Side-chain recognition between a minibinder and a VapC family toxin

The target was a type II toxin-antitoxin system VapC family toxin from an Ignavibacteria bacterium, possibly one domain of it: MQNILLDTHALLWFDQEPERFSPRVKKALCRKSATIFVSPVSLYELQRKLEIGKLPQAARLLENIDRRMVDYDFRFLPITARHAIVAARLDWDHRDPFDRLLVAQATEENCTIVSADQRFSQAGIHVMW

The starting binder was a helical protein of 63 residues: GEAEQQALADRSFQPDRDVRLAAYIEVLEMLKRPGLTGNELRRLRFAAKVFELEEARAAEAAR

Folding the sequences together gives this model.
Amino acid sequence: MQNILLDTHALLWFDQEPERFSPRVKKALCRKSATIFVSPVSLYELQRKLEIGKLPQAARLLENIDRRMVDYDFRFLPITARHAIVAARLDWDHRDPFDRLLVAQATEENCTIVSADQRFSQAGIHVMW
Amino acid sequence: GEAEQQALADRSFQPDRDVRLAAYIEVLEMLKRPGLTGNELRRLRFAAKVFELEEARAAEAAR
Repeated sequence: MQNILLDTHALLWFDQEPERFSPRVKKALCRKSATIFVSPVSLYELQRKLEIGKLPQAARLLENIDRRMVDYDFRFLPITARHAIVAARLDWDHRDPFDRLLVAQATEENCTIVSADQRFSQAGIHVMW
Repeated sequence: GEAEQQALADRSFQPDRDVRLAAYIEVLEMLKRPGLTGNELRRLRFAAKVFELEEARAAEAAR
């Protein structure tokens, strides 16, 4: 069983430019044993960027997000109280609270993060791109 | 089987378009079969969607 958590940009790539993933990531997303998660943190980040005029391409994804999750066979990965506490305690000098929550979720739920940002590997979780 | 489906996924993501097209045709044929599990549907649909989006973007770029 492999749990995969898409970071915010990976979610957009999947939706709009899936050919940009490496063959390794495409194969991982296509494995029988893979469960693919999206965090509510990423939806918050996308909606905020859309509201301030950044990433207008996110509108298409967000307008029909529940349907897209079904069509893509993705699961939301809920944020728990434990995730919040773990994120605050991370021994990691990266201060972005959204990234810290993603790391906490990945740590607690044994996920590999799909992300181009290699700083996630510095937090002690598996990253692929 | 499992190994066959993984090999099909591997061919679906090769750089050679003719290889990817052949895999896509196989994916479409497999999608016609009855009794697919939700997991099988996810994997086959993802491979098909990737190819279809690659082709649509190539056609748009060619215009």

The site was a mostly helical stretch of the target from Phe14 to Ile36, together with Asp71 to Phe74. It combined nonpolar side chains, including Phe14, Pro18, Leu29 and Cys30, with basic Lys26, Lys27, Arg31 and Lys32 and acidic Glu19 and Asp73. The binder met it with its first and third helices.

All structures and changes in binding described here came from computation, not measurement. Each mutant was made from, and compared with, the best design so far, called the template.

The first change was Gln5→Arg, at a first-helix position with no lasting target contact. Predicted binding improved, and the mutant became the template. Arg5 made no steady contact either. Elsewhere, binder Asn39 stopped packing against target Lys32 and binder Arg57 came near the like charge of target Arg20, neither of which explained the gain.

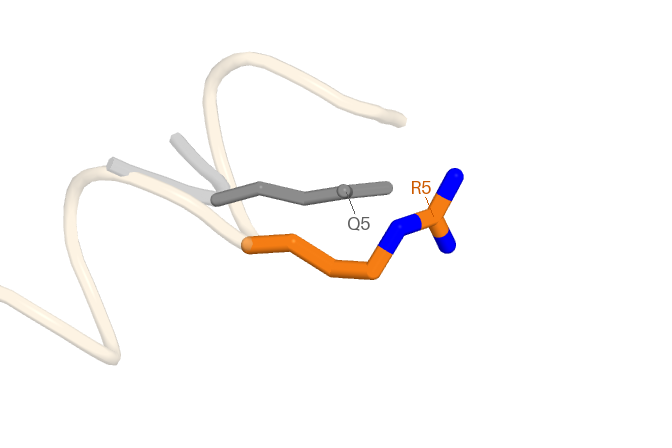
Gln5→Arg, with no target residue near enough to draw; close-ups show the old side chain in gray, the new one in orange and target residues in blue. Here and below, any dashes link polar atoms that lie close in one sampled model; some don't hold up in repeat predictions, and the text doesn't count them.

Arg57→Glu reversed a charge in the third helix, where the arginine lay against target Glu19 and formed a salt bridge with it, though close to target Arg20. Predicted binding was reduced, and Arg57 was kept. Glu57 lost the packing and the bridge and faced Glu19 with a like charge. Pairing with Glu19 apparently mattered more than escaping the repulsion from Arg20.

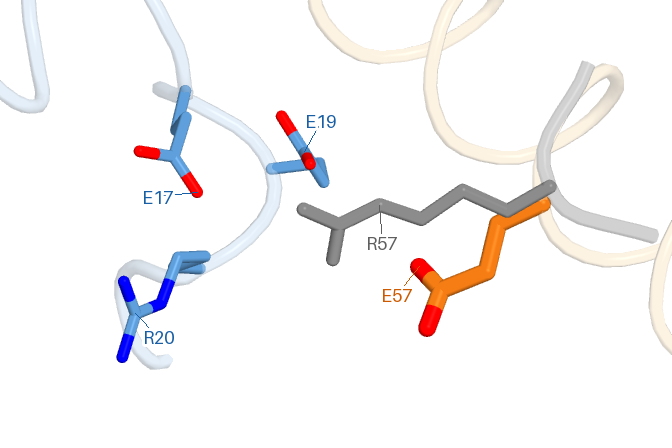
Arg57→Glu with target Glu17, Glu19 and Arg20.

Gly38→Pro altered the start of the third helix, where the glycine only grazed target Asp73. The change improved predicted binding and was carried forward. The proline ring rested against Asp73, and binder Asn39 regained its packing with target Lys32. Proline is well tolerated in the first turn of a helix, so it may have stiffened the backbone while adding contact surface.

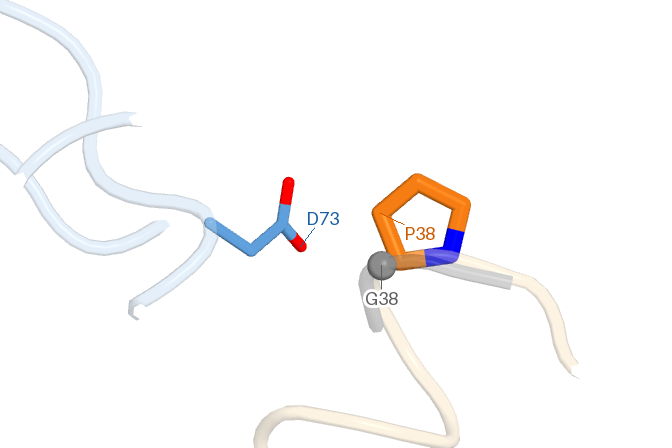
Gly38→Pro with target Asp73.

Leu44→Phe enlarged a third-helix residue that had no steady contact with the target. Predicted binding improved, and Phe44 entered the template. It too stayed off the target, but binder Gln6 now touched target Arg31 and binder Arg42 touched target Phe74. The effect was presumably indirect, perhaps a small shift in how the binder's helices sat together.

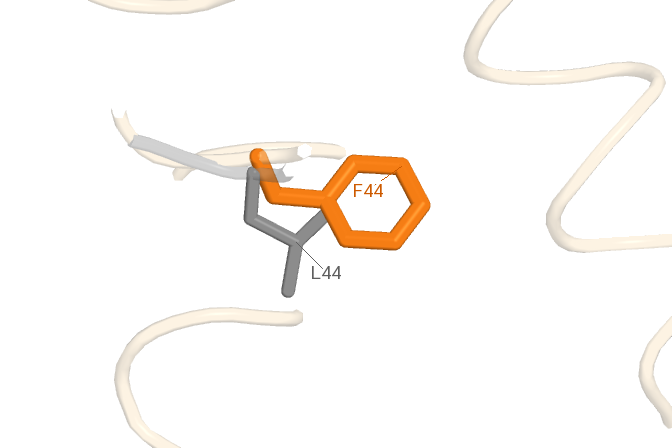
Leu44→Phe, with no target residue within drawing range.

Gln14→Gly removed a loop side chain that brushed target Lys27. Predicted binding was essentially unchanged, and the template stood. Glycine made no lasting contact, suggesting that the glancing one had contributed little.

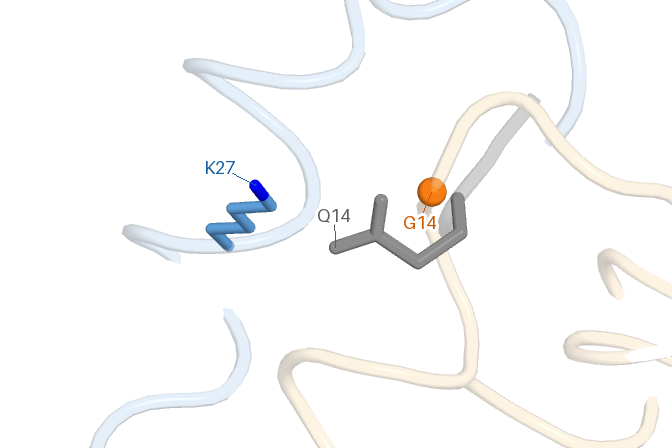
Gln14→Gly with target Lys27.

In the mutant Ala9→Leu/Ile25→Val/Met30→Glu, the original Ala9 of the first helix lay against target Cys30, while the other two residues, in the second helix, made no steady target contact. The combination improved predicted binding, and all three changes were retained. Leu9 still met Cys30, Val25 and Glu30 stayed clear of the target, and the recent contacts of binder Gln6 and Arg42 with target Arg31 and Phe74 disappeared. Leucine may have covered the cysteine more fully, but the gain could not be assigned to any one change.

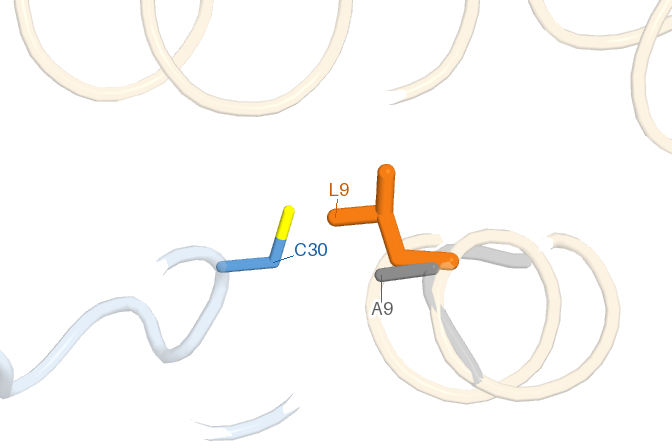
Ala9→Leu with target Cys30.

Leu9→Tyr/Arg43→Tyr/Phe46→Leu changed three binder residues that all touched target Cys30. In the third helix, Arg43 also hydrogen-bonded to the Cys30 backbone and lay along target Arg31 and Lys32, while Phe46 sat among target Phe14, Pro18, Phe21, Lys26 and Leu29. Predicted binding was greatly reduced, and the mutant was discarded. No reliable model of the complex emerged. Bulky rings at positions 9 and 43 and a smaller side chain at 46 could each have spoiled the fit, and their effects were not separable.

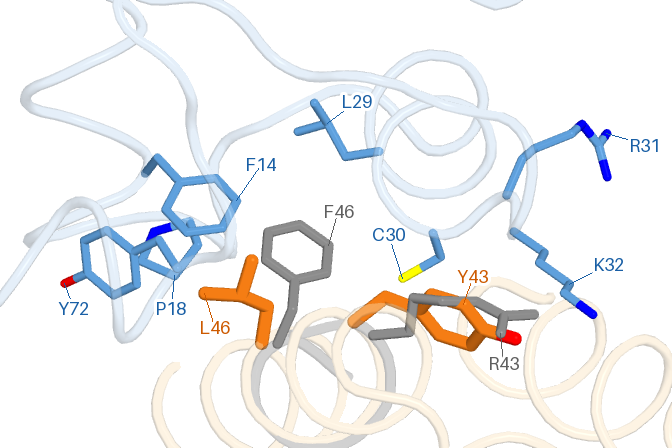
Phe46→Leu and Arg43→Tyr, laid onto the template's pose, with target Phe14, Pro18, Leu29, Cys30, Arg31, Lys32 and Tyr72.

Glu29→Arg reversed a second-helix charge that had no steady partner on the target. It left predicted binding about the same and was not kept. The arginine found no partner either, consistent with a position outside the interface.

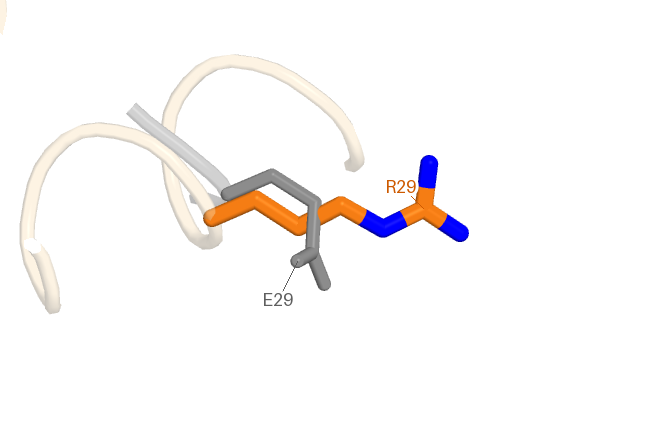
Glu29→Arg, with no target residue close enough to show.

Phe13→Glu replaced a first-helix ring that rested on target Lys26, Lys27 and Cys30. A large reduction in predicted binding followed, and Phe13 stayed. The mutant could not be placed on the target with confidence. Although an acid might seem a natural partner for two lysines, a lysine also has a long hydrocarbon stem. The ring probably used these stems and the cysteine as a nonpolar surface, which a carboxylate would cover poorly.

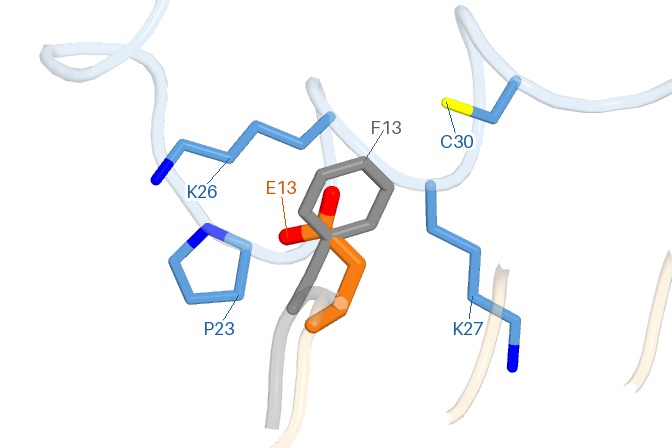
Phe13→Glu with target Pro23, Lys26, Lys27 and Cys30.

The mutant Leu9→Lys/Arg45→Ile/Glu54→Val involved the leucine on target Cys30 and two third-helix residues. Arg45 only skimmed target Asp71, whereas Glu54 lay against target Glu19 and formed a salt bridge with target Lys26. Predicted binding was sharply reduced, and none of the changes was adopted. No dependable bound arrangement was found. A charge beside Cys30 and loss of the Lys26 bridge were both plausible causes, which this mutant could not distinguish.

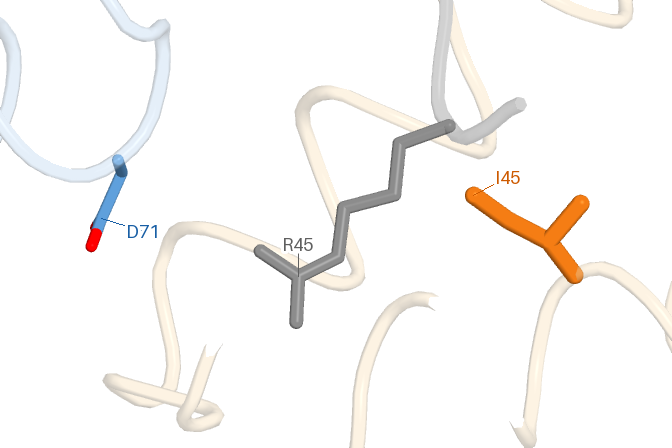
Arg45→Ile, laid onto the template's pose, with target Asp71.

Glu2→Asp shortened an acidic first-helix residue that touched target Lys32. Predicted binding was effectively unchanged, so Glu2 remained. Asp2 kept the contact and added a salt bridge to Lys32. An ion pair at the edge of an interface competes with water, which may be why this one brought no clear benefit.

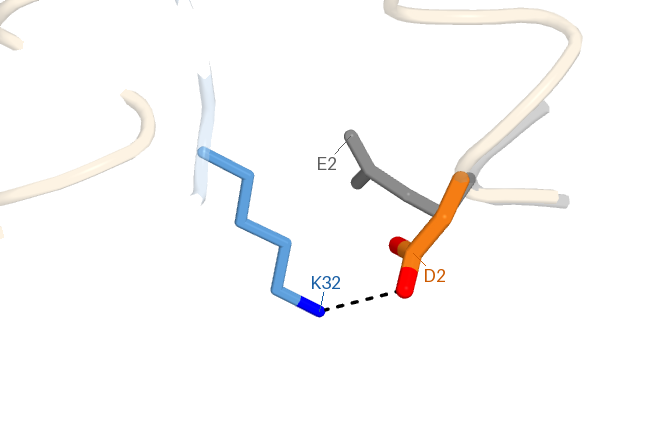
Glu2→Asp with target Lys32.

Asp16→Ser removed a charge from a binder loop position without steady target contact. There was no appreciable change in predicted binding, and the template was left as it was. Serine likewise stayed off the target.

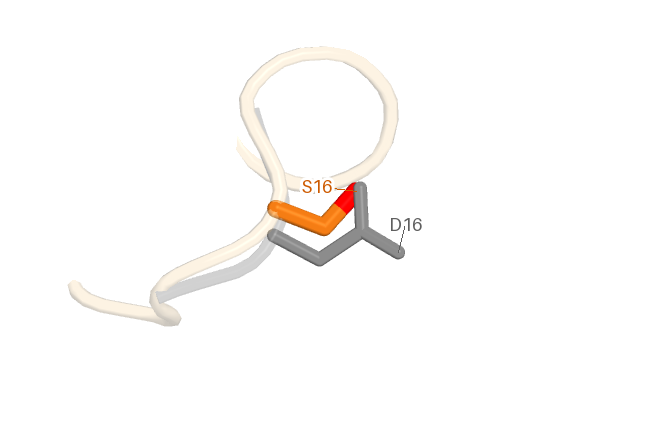
Asp16→Ser, with no target residue near enough to appear.

Leu9→Lys was next made alone, again replacing the leucine on target Cys30. It greatly reduced predicted binding and was set aside. The lysine still reached Cys30, so contact alone was not enough. A positive charge was probably unwelcome beside a nonpolar residue set among the target's lysines and arginines. This change could have accounted for much of the loss in the earlier triple mutant that contained it, leaving the roles of Arg45 and Glu54 unresolved.

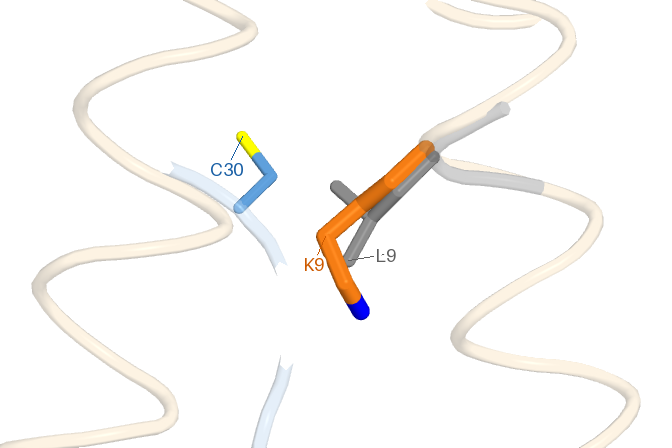
Leu9→Lys with target Cys30.

Phe46→Tyr added a hydroxyl to the ring seated among target Phe14, Pro18, Phe21, Lys26, Leu29 and Cys30. Predicted binding was much reduced, and phenylalanine was retained. Tyr46 gained a hydrogen bond to the backbone of Pro18 but lost contact with Phe21 and Leu29. The hydroxyl seemed to keep the ring from settling into the nonpolar pocket, at a cost the new bond did not repay.

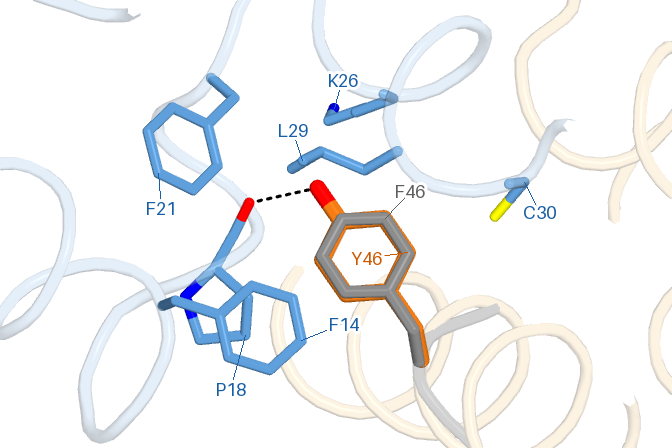
Phe46→Tyr with target Phe14, Pro18, Phe21, Lys26, Leu29 and Cys30.

Asn39→Gln/Arg43→Leu/Glu52→Arg lay wholly in the third helix. Asn39 touched target Lys32 and hydrogen-bonded to its backbone, Arg43 bonded to the backbone of target Cys30, and Glu52 had no steady target contact. The reduction in predicted binding was large, and the template stood. Gln39 preserved the asparagine's interactions and Arg52 stayed off the target. Leu43 still lay along target Cys30, Arg31 and Lys32, but without the hydrogen bond.

Binder Gln6 and Arg42 gained bonds to the backbone of target Cys30 and Tyr72, respectively, while binder Pro38 left target Asp73 and binder Phe46 left target Phe21. Loss of the Arg43 bond was a likely contributor, though it was not isolated here.

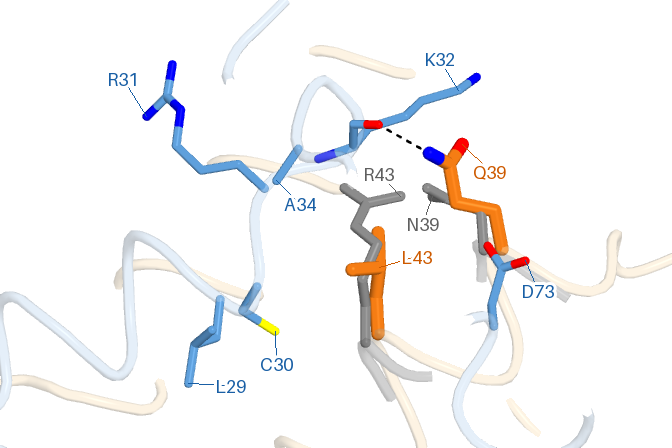
Arg43→Leu and Asn39→Gln with target Leu29, Cys30, Arg31, Lys32, Ala34 and Asp73.

Arg43→Lys exchanged one basic side chain for another at the position that bonded to target Cys30 and lay along Arg31 and Lys32. Predicted binding was strongly reduced, and Arg43 was kept. Lysine touched only Cys30 and made no backbone bond. Binder Asn39 lost its hold on target Lys32, and binder Arg42 lost its salt bridge to target Asp73 while gaining contacts with target Phe14, Tyr72 and Phe74. As tyrosine and leucine here had also come with large losses, the position probably needed the reach and hydrogen bonding of the guanidinium group, beyond charge or bulk alone.

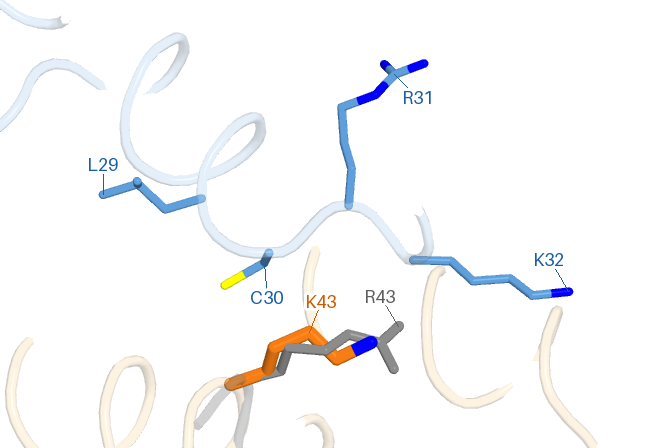
Arg43→Lys with target Leu29, Cys30, Arg31 and Lys32.

Val50→Lys replaced a compact third-helix residue nestled against target Pro18, Glu19 and Lys26. The change severely reduced predicted binding and was dropped. The modelled complex was too uncertain to show contacts. Despite the nearby Glu19, a long, charged side chain probably fitted this close-packed spot badly and may have been repelled by Lys26.

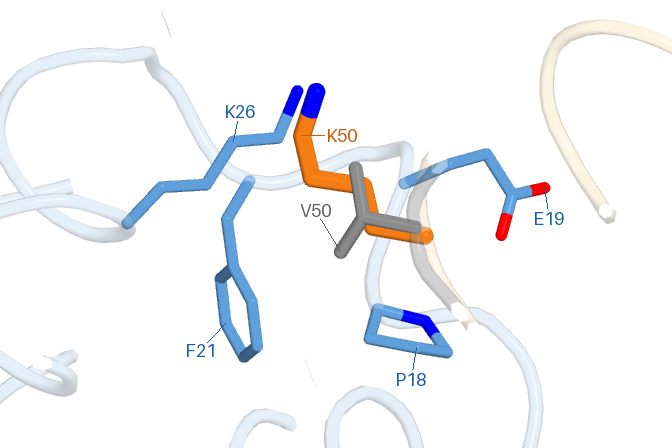
Val50→Lys, laid onto the template's pose, with target Pro18, Glu19, Phe21 and Lys26.

Lys49→Ile altered the neighboring residue, which lay against target Pro18 and hydrogen-bonded to the backbone of target Asp15. Predicted binding was reduced, and Lys49 remained. Isoleucine made no such bond and scarcely reached Pro18, although binder Gln6 regained contact with target Arg31. Lysine's length and terminal amine apparently served better than a short, branched hydrocarbon.

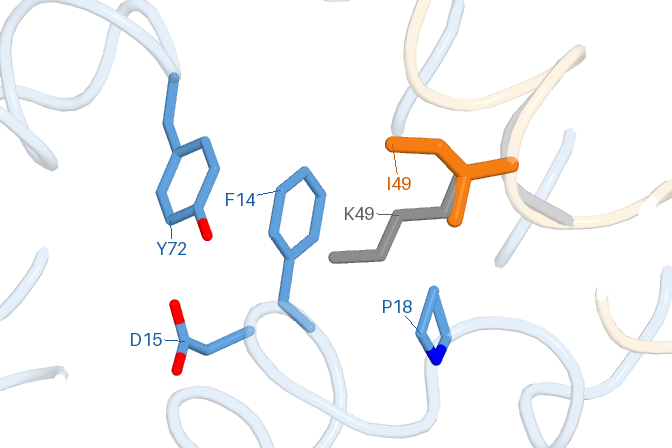
Lys49→Ile with target Phe14, Asp15, Pro18 and Tyr72.

The best design was therefore Gln5→Arg/Ala9→Leu/Ile25→Val/Met30→Glu/Gly38→Pro/Leu44→Phe, with a confidently modelled interface and predicted binding greatly improved over the start. Its sequence was: GEAERQALLDRSFQPDRDVRLAAYVEVLEELKRPGLTPNELRRFRFAAKVFELEEARAAEAAR

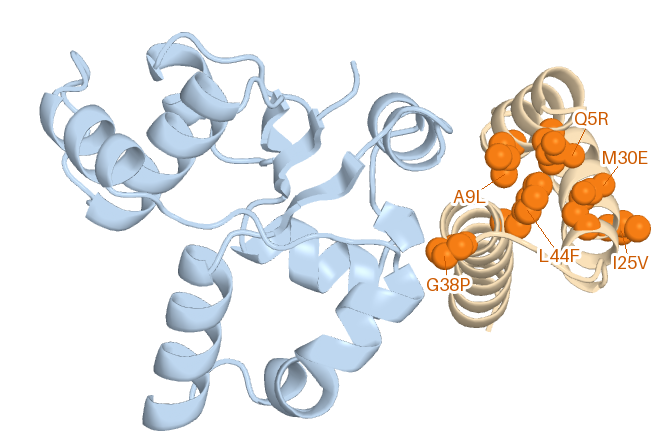
The whole final complex, with the target in pale blue, the binder in pale orange and side chains that differ from the start as orange spheres.

Overall, the predictions favored a nonpolar center on the binder: Phe46 in the pocket lined by target Phe14, Pro18, Phe21 and Leu29, Phe13 and Leu9 around target Cys30, and compact Val50 against target Pro18. They disfavored glutamate at 13, lysine at 9 or 50, and even an added hydroxyl at 46.

Around this center they favored long polar side chains with specific partners: Arg43 for the backbone of target Cys30, Lys49 for that of target Asp15, and Arg57, rather than an acid, opposite target Glu19. Proline suited the helix start beside target Asp73. Binder Asn39, Arg42 and Glu54 also held modelled polar contacts, with target Lys32, Asp73 and Lys26 respectively, but none was changed alone. Arg5 and Phe44 were favored without steady target contact, while positions 2, 14, 16 and 29 were indifferent to the changes tried. Above all, the predictions argued against trading close nonpolar packing or the backbone bonds of Arg43 and Lys49 for a seemingly complementary charge or a new hydrogen bond.